Student: The target is Polyprotein 1, or perhaps one domain of it, and the binder is a nanobody. Here are the two starting sequences, each numbered straight along its chain rather than by an antibody scheme.
Target: MTTIVFMLMVYLGNTPEQERILFYDINRCKYFASKIMGQPPEPVTGRRYTAICKPVNVNLDNPNLRVF
Starting binder: QVQLVESGGGPVEAGGSLRLSCAASGRTDSIYFMAWFRQAPGKEREFLSVLLWKYNVTSIADSVKGRFTMSRDPAKITVYLQMNGLKPEDTAVYYCAALRDPNGRRLENPESYDDWGQGTQVTVSS

Computed backbone of the complex, before any changes:
């Protein structure tokens, strides 16, 4: 079974974070994206987080998916 | 697996404040979310707040927004629930929960969570 979910894409500076977090609800994804971007610069690197929510089509039968 | 120990509950007068703590031990590096729930007598567990551990960001339930805040201590694997303006209807057992494994369920659903503490009683007198 496939369905649309929302991938929280997080960047530290220009570098994309490798681990992807998926949400069933776009509003939850947008909420967390907004909170991530509102944080001060990451203390080790001094870089800022940015984040977006991207709709993706996934197979929910895949046991490796992490959808929240 | 993760062990969770809540503390900080007790009796408090209406309008008062409490800070609950939940210390995590074990495989804490596998935690995606930590959450607070409560259960009043005769009711189902109620979602209060959740923290996305990796980024230290929180979401809080509308019913307690403005009165409760969730936070963490980054030096310890510990989350807090600061409760202000307490009312008699806040009387409940408060539970800490951790979500380690994806399960395709909503963050407000208690069945989404893998590990639970034993709970701490909060009793608000009028």
């Amino acid at each position: 079974m496939t369905t649309i979910v929302f991938m929280l894409m997080v960047y530290l500076g220009n570098t994309p974070e490798q681990e992807r977090i998926l949400f069933y609800d776009i509003n939850r994804c947008k909420y967390f994206a907004s909170k991530i971007m509102g944080q001060p610069p990451e203390p080790v690197t001094g870089r800022r987080y940015t984040a977006i929510c991207k709709p993706v089509n996934v197979n929910l039968d895949n046991p490796n998916l992490r959808v929240f | 697996q993760v062990q969770l120990v809540e503390s900080g509950g007790g009796p408090v007068e209406a309008g008062g404040s409490l800070r609950l703590s939940c210390a995590a031990s074990g495989r804490t590096d596998s935690i995606y979310f930590m959450a607070w729930f409560r259960q009043a007598p005769g009711k189902e567990r109620e979602f209060l707040s959740v923290l996305l551990w990796k980024y230290n960001v929180t979401s809080i339930a509308d019913s307690v927004k403005g009165r409760f805040t969730m936070s963490r201590d980054p030096a310890k694997i510990t989350v807090y629930l600061q409760m202000n303006g307490l009312k008699p209807e806040d009387t409940a057992v408060y539970y800490c929960a951790a979500l380690r494994d994806p399960n395709g369920r909503r963050l407000e659903n208690p069945e989404s969570y893998d590990d639970w503490g034993q709970g701490t009683q909060v009793t608000v007198s009028s």
What does the site look like?

Tutor: It mixes greasy and charged patches. The target offers V10, I21, F23, F32, I36 and F68 as hydrophobic surface, with E17, E19, R28, K35 and R66 as charges among them. The structures and effects discussed here are all computed by a prediction model; no experiment has confirmed them. The starting binder, our first template, has no reliably predicted placement on the target.

Student: The first trial is Y55->F in CDR2 plus R105->G in CDR3. One removes a hydroxyl, the other a long charged side chain. What happens?

Tutor: The pair is predicted to be tolerated, with essentially no change, so the template stays as it is. Neither the old residues nor the new ones have a dependable pose, so there are no contacts to explain the result.

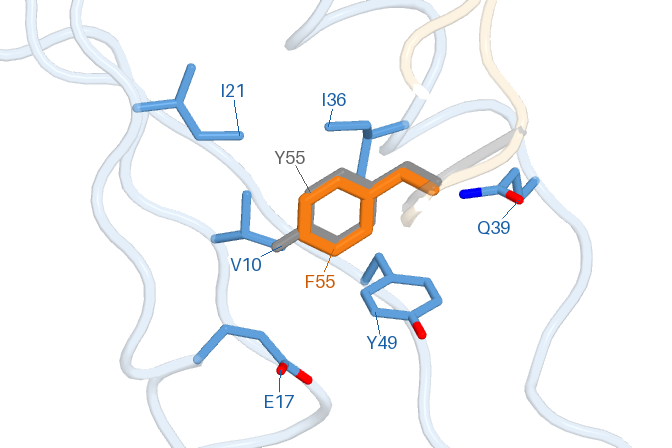
Y55->F, with the old side chain in gray, the new one in orange and target residues including V10, E17, I36 and Y49 in blue. Dashes in these pictures mark polar contacts in a single prediction; some don't hold up in repeat predictions, and the text doesn't count them.

Student: The next trial is S59->D in CDR2, again with R105->G.

Tutor: This pair is predicted to be strongly advantageous, and both replacements enter the template. A believable pose appears. The binder's D59 forms a salt bridge with the target's R28 and rests against Y31 and F32, while G105 makes a backbone-to-backbone hydrogen bond with V67. Opposite charges meeting at R28 probably help, but the two shares can't be separated.

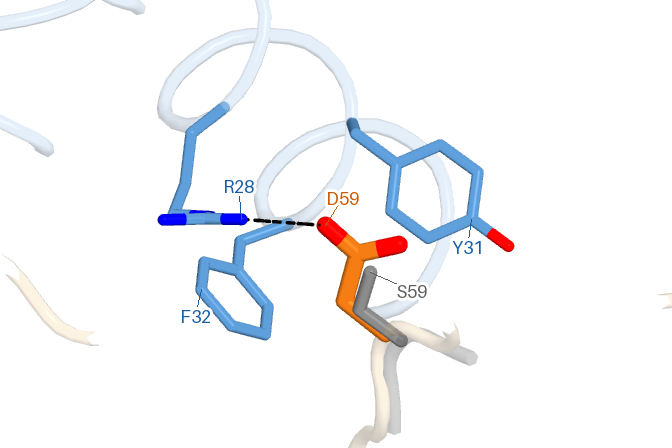
S59->D beside the target's R28, Y31 and F32.

Student: Now G105->R plus L107->A, both in CDR3. The first restores the starting arginine.

Tutor: The prediction is severely damaging, and the template is kept. Before, G105 bonds to the target's V67 through its backbone, and L107 lies against R28 and F68. Afterwards neither residue has a trustworthy position. Alanine is perhaps too small to replace leucine's greasy surface, though the arginine may be equally to blame.

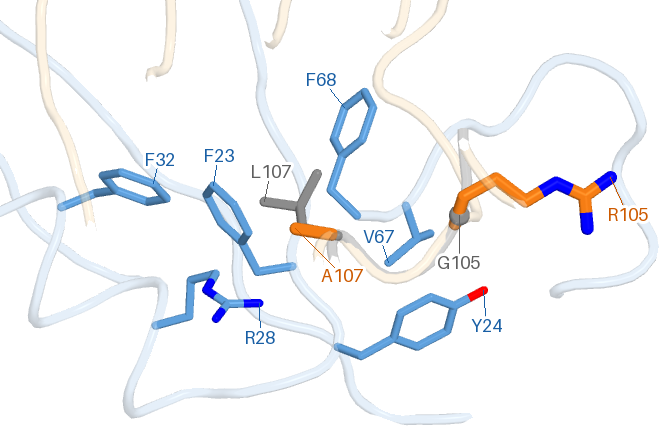
G105->R and L107->A, laid onto the earlier design's pose, near the target's R28, V67 and F68.

Student: L52->A plus Y55->I, both in CDR2?

Tutor: Severely damaging, by prediction, so neither is adopted. In the template, L52 covers the target's I21 and F32. Y55 touches V10, I36 and Y49, hydrogen-bonds to E17, and bonds to Q39 through its own backbone. The variant has no secure pose to compare. Isoleucine is greasy but not aromatic, which may be what position 55 misses.

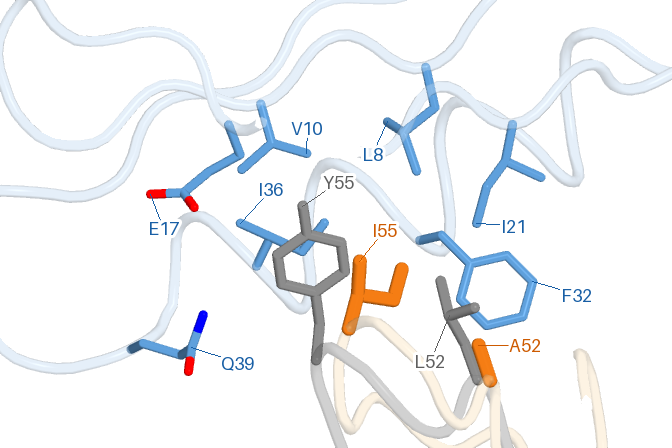
L52->A and Y55->I near target residues including V10, E17, I21 and F32.

Student: F33->D in CDR1 plus T58->L in CDR2?

Tutor: That combination is predicted to be severely damaging, and the template holds. F33 sits among the target's F23, F32 and F68, whereas T58 only grazes Y31, F32 and K35. Both sets of contacts vanish with the pose. A likely reason is that aspartate puts a charge where three aromatic rings favor a greasy partner.

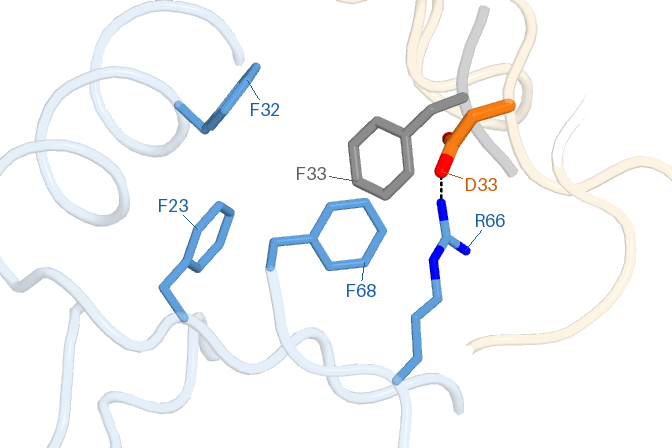
F33->D near the target's F23, F32, R66 and F68.

Student: The next trial is G104->D plus L107->Y, both in CDR3.

Tutor: It is predicted to be severely damaging, so the template is unchanged. G104 lightly touches the target's V67 and F68, and L107 lies against R28 and F68; the variant keeps no dependable version of either. Perhaps there is little room for a side chain at 104, but the tyrosine could also be responsible.

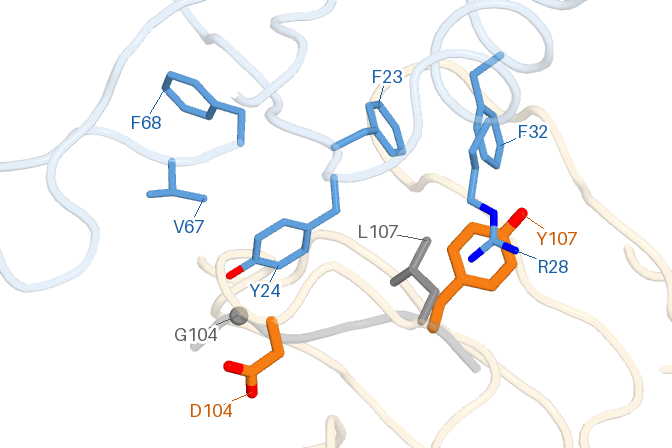
G104->D and L107->Y near target residues including R28, V67 and F68.

Student: Y32->W in CDR1 plus V57->W in CDR2, then: two large aromatics.

Tutor: Both are left out, since the pair is predicted to be severely damaging. Y32 hydrogen-bonds to the target's E19 and R66 and also touches F68. V57 nestles against F32, K35 and I36. With the tryptophans, no convincing interface remains. Tryptophan is far bulkier than valine, so it may not fit at 57.

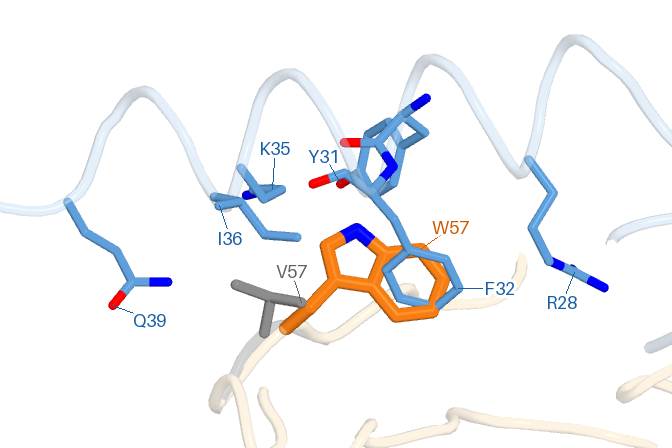
V57->W, laid onto the earlier design's pose, near target residues including F32, K35 and I36.

Student: K54->H in CDR2, plus P102->W and E108->L in CDR3?

Tutor: Severely damaging again, according to the model, and the template stands. K54's salt bridges with the target's E17 and E19 shrink to a light touch on E17, and E108's salt bridge with R28 disappears. W102 grazes R66 much as P102 does. D101 gains a backbone hydrogen bond to R66, but Y55 loses its bond to E17. Lost charge pairing probably matters most.

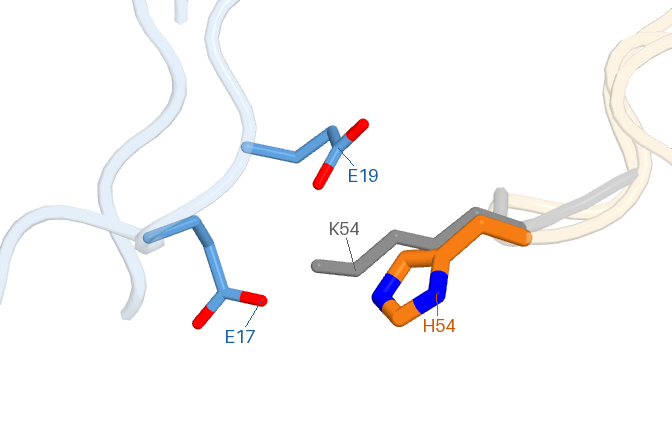
K54->H beside the target's E17 and E19.

Student: Y32->K in CDR1, plus L99->F and L107->A in CDR3?

Tutor: This trio is predicted to be severely damaging and is not carried forward. K32 gains a salt bridge with the target's E19 but gives up R66 and F68. F99 still covers F68 and adds R66, and even A107 keeps its contacts with R28 and F68. The contacts don't account for so large a drop.

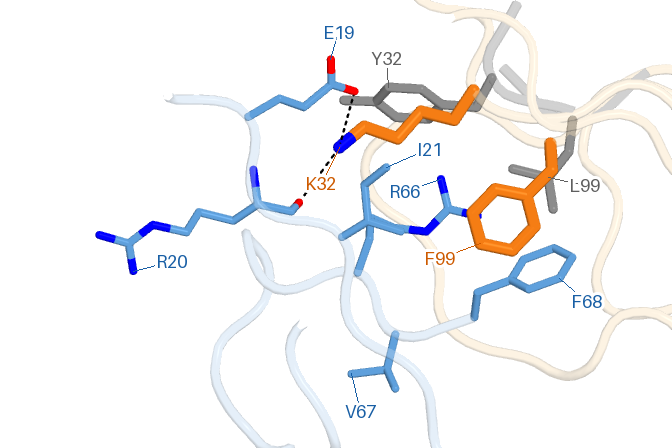
Y32->K and L99->F near target residues including E19, R66 and F68.

Student: Y32->R in CDR1, Y55->R in CDR2 and G105->V in CDR3?

Tutor: The model calls this severely damaging, so the template remains. Y32's contacts with the target's E19, R66 and F68, Y55's with V10, E17, I36, Q39 and Y49, and G105's backbone bond to V67 all go as the pose dissolves. An arginine at 55 could pair with E17, but its charge probably sits poorly beside V10 and I36.

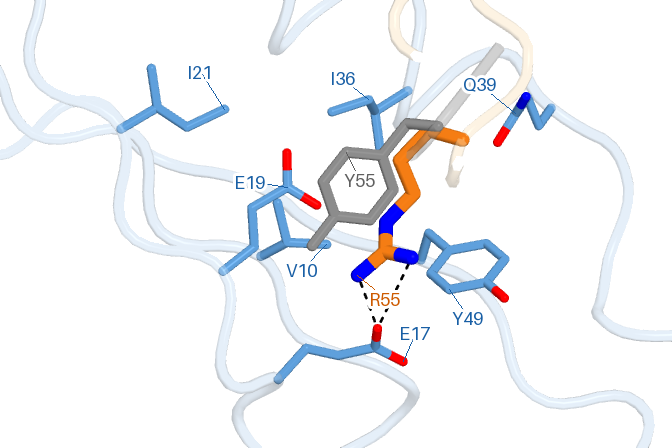
Y55->R near target residues including V10, E17, I36 and Y49.

Student: F33->Y in CDR1 plus G105->M in CDR3. The first just adds a hydroxyl.

Tutor: Even so, the pair is predicted to be severely damaging, and the template doesn't change. The whole pose shifts. Y33 leaves the target's F23, F32 and F68 for E19 and I21, while M105 touches F68 but loses the backbone bond to V67. The added hydroxyl may be unwelcome among those rings, though methionine may drive the shift instead.

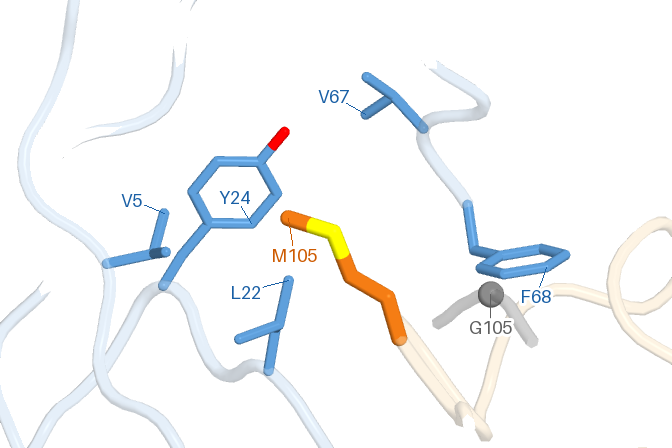
G105->M, with the old binder laid onto the new pose, near target residues including Y24, V67 and F68.

Student: Y55->F returns, now with V57->L, both in CDR2.

Tutor: The outcome is predicted to be neutral, and the template keeps its original residues. F55 still meets the target's V10 but loses the hydrogen bond to E17 and the backbone bond to Q39. L57 keeps F32, K35 and I36. Phenylalanine retains the aromatic ring, which may be why position 55 copes, although the lost contacts would suggest some cost.

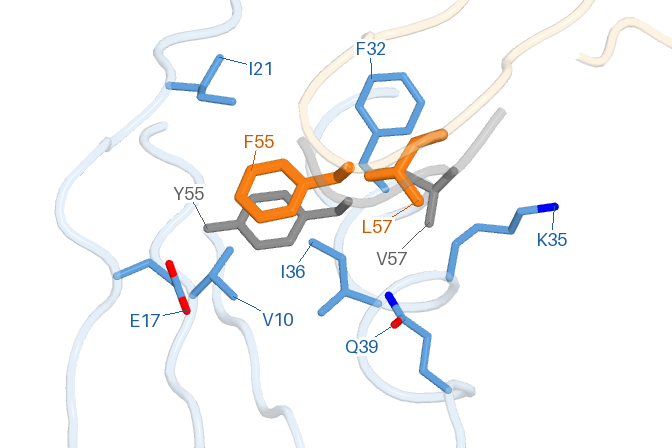
Y55->F and V57->L near target residues including V10, E17, F32 and I36.

Student: T58->P plus D59->Q, also in CDR2?

Tutor: This is predicted to be advantageous, and both join the template. P58 gains a backbone hydrogen bond to the target's Y31. Q59 swaps the salt bridge with R28 for a hydrogen bond and stays against Y31 and F32. Glutamine is uncharged but still polar, so it can plausibly serve R28. Which replacement brings the gain is unresolved.

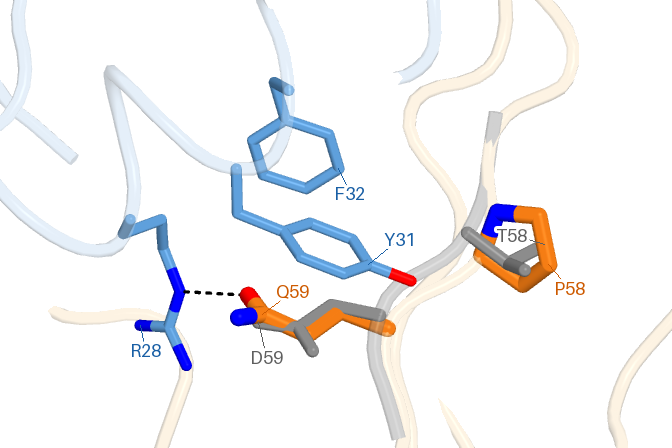
T58->P and D59->Q beside the target's R28, Y31 and F32.

Student: Y32->L in CDR1, Y55->W in CDR2 and P102->T in CDR3?

Tutor: Advantageous, the model predicts, so the template takes all three. L32 gives up the target's R66 but keeps F68. W55 retains the bonds to E17 and Q39 and the contacts with V10, I36 and Y49, then adds E19 and I21. T102 merely brushes R66, as P102 does. Tryptophan's larger aromatic surface probably contributes, though the trial doesn't isolate it.

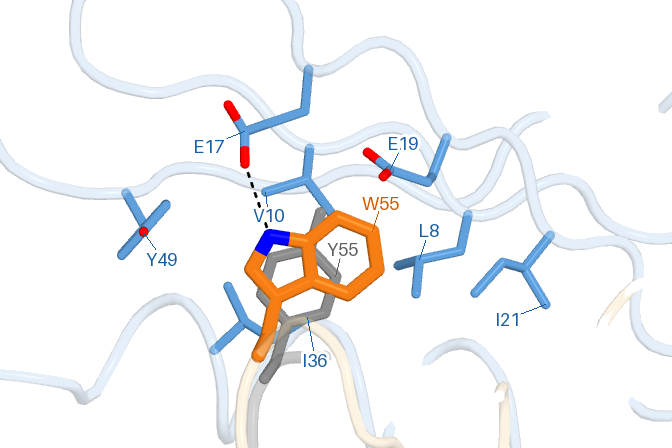
Y55->W near target residues including V10, E17, E19, I21 and Y49.

Student: G104->F plus L107->E in CDR3?

Tutor: Both are rejected as severely damaging by prediction. F104 reaches the target's L60, L65, R66 and V67, and E107 forms a salt bridge with R28. Yet E107 loses F68, and neighboring G105 loses its backbone bond to V67. A large side chain at 104 may disturb that stretch, so new contacts don't guarantee a better interface.

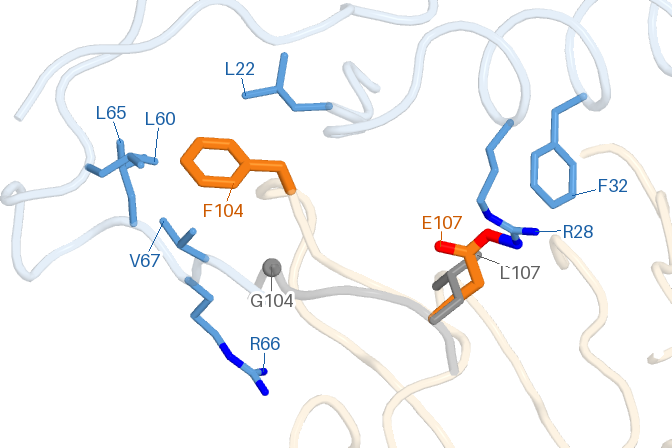
G104->F and L107->E, with the old binder laid onto the new pose, near target residues including R28, L60, L65 and V67.

Student: L99->F, R106->I and E108->Y, all in CDR3?

Tutor: The trio is predicted to be severely damaging, leaving the template alone. F99 still covers the target's F68. I106, however, has no lasting contact where R106 rests against Y24, and Y108 only skims R28 in place of E108's salt bridge. Losing that charge pair is a plausible cause, but not an isolated one.

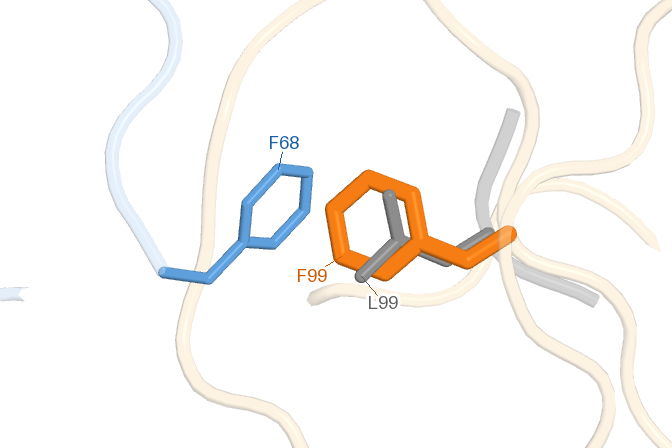
L99->F beside the target's F68.

Student: L32->P in CDR1, plus D101->T and G105->S in CDR3?

Tutor: These are predicted to be damaging, though less drastically, and the template persists. P32 keeps the target's F68 and adds R66. T101 and S105 lose the backbone bonds to R66 and V67, and K54's salt bridge with E17 goes too. The weakened backbone bonding may explain the decline.

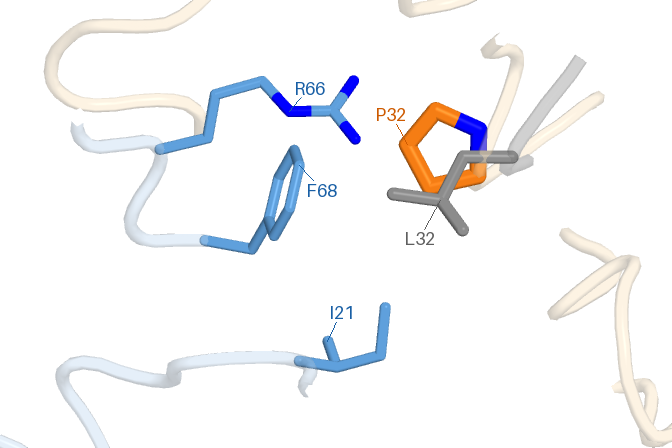
L32->P near the target's I21, R66 and F68.

Student: L32->G in CDR1, V57->M in CDR2 and L99->N in CDR3?

Tutor: Severely damaging, in the model's view, so none is kept. G32 loses the target's F68, while M57 holds V57's contacts and adds Q39. N99 stays against F68, and W55 drops its hydrogen bond to E17. Glycine has no side chain to cover F68, a probable part of the problem.

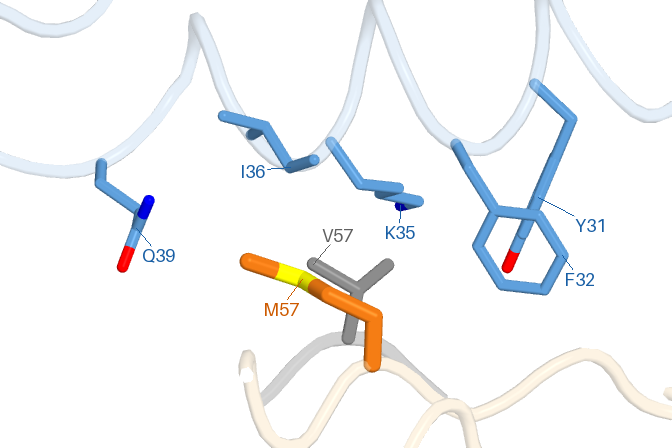
V57->M near target residues including F32, K35, I36 and Q39.

Student: Which design ends up best?

Tutor: The template formed by Y32->L+Y55->W+P102->T, which also carries T58->P, R105->G and, at position 59, glutamine in place of the original serine. It is predicted to be far better than the starting binder, with a confident interface.
Final binder: QVQLVESGGGPVEAGGSLRLSCAASGRTDSILFMAWFRQAPGKEREFLSVLLWKWNVPQIADSVKGRFTMSRDPAKITVYLQMNGLKPEDTAVYYCAALRDTNGGRLENPESYDDWGQGTQVTVSS

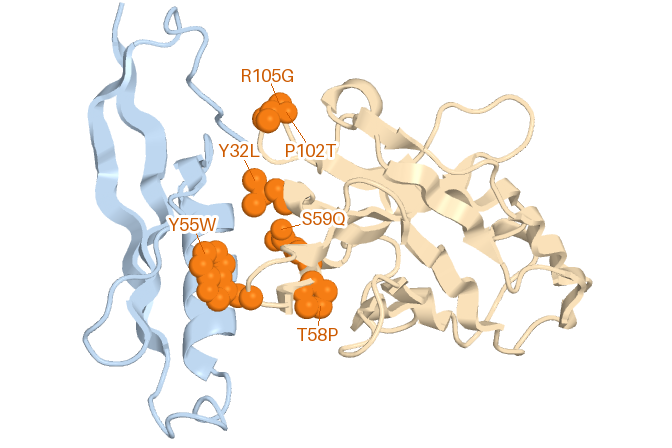
The whole final complex, with the target in pale blue, the binder in pale orange and the side chains that differ from the start as orange spheres.

Student: So what does this target want from a binder?

Tutor: The predictions favor a greasy core ringed by matched charges. F33 serves the target's F23, F32 and F68, and both aspartate and tyrosine there coincide with large losses. L52 covers I21 and F32. Position 55 favors an aromatic: tryptophan is in the best design and phenylalanine is tolerated, while isoleucine and arginine appear in failing sets. At 57, valine or leucine seems suitable, and tryptophan or methionine looks risky. Leucines at 32, 99 and 107 cover F68, with 107 also reaching R28.

Around that core, K54 answers E17 and E19, E108 answers R28, and a polar residue at 59, either aspartate or glutamine, also engages R28. R106 meets Y24. Glycine looks best at 104 and 105; at 105, every replacement tried on a posed template accompanies a loss. P58 and D101 contribute backbone bonds to Y31 and R66.

What to avoid, then, is charge amid the aromatic patch, bulk at 104, and loss of the charge partners. Every trial changes at least two positions, so these remain well-supported guesses about combinations, not proven effects of single residues.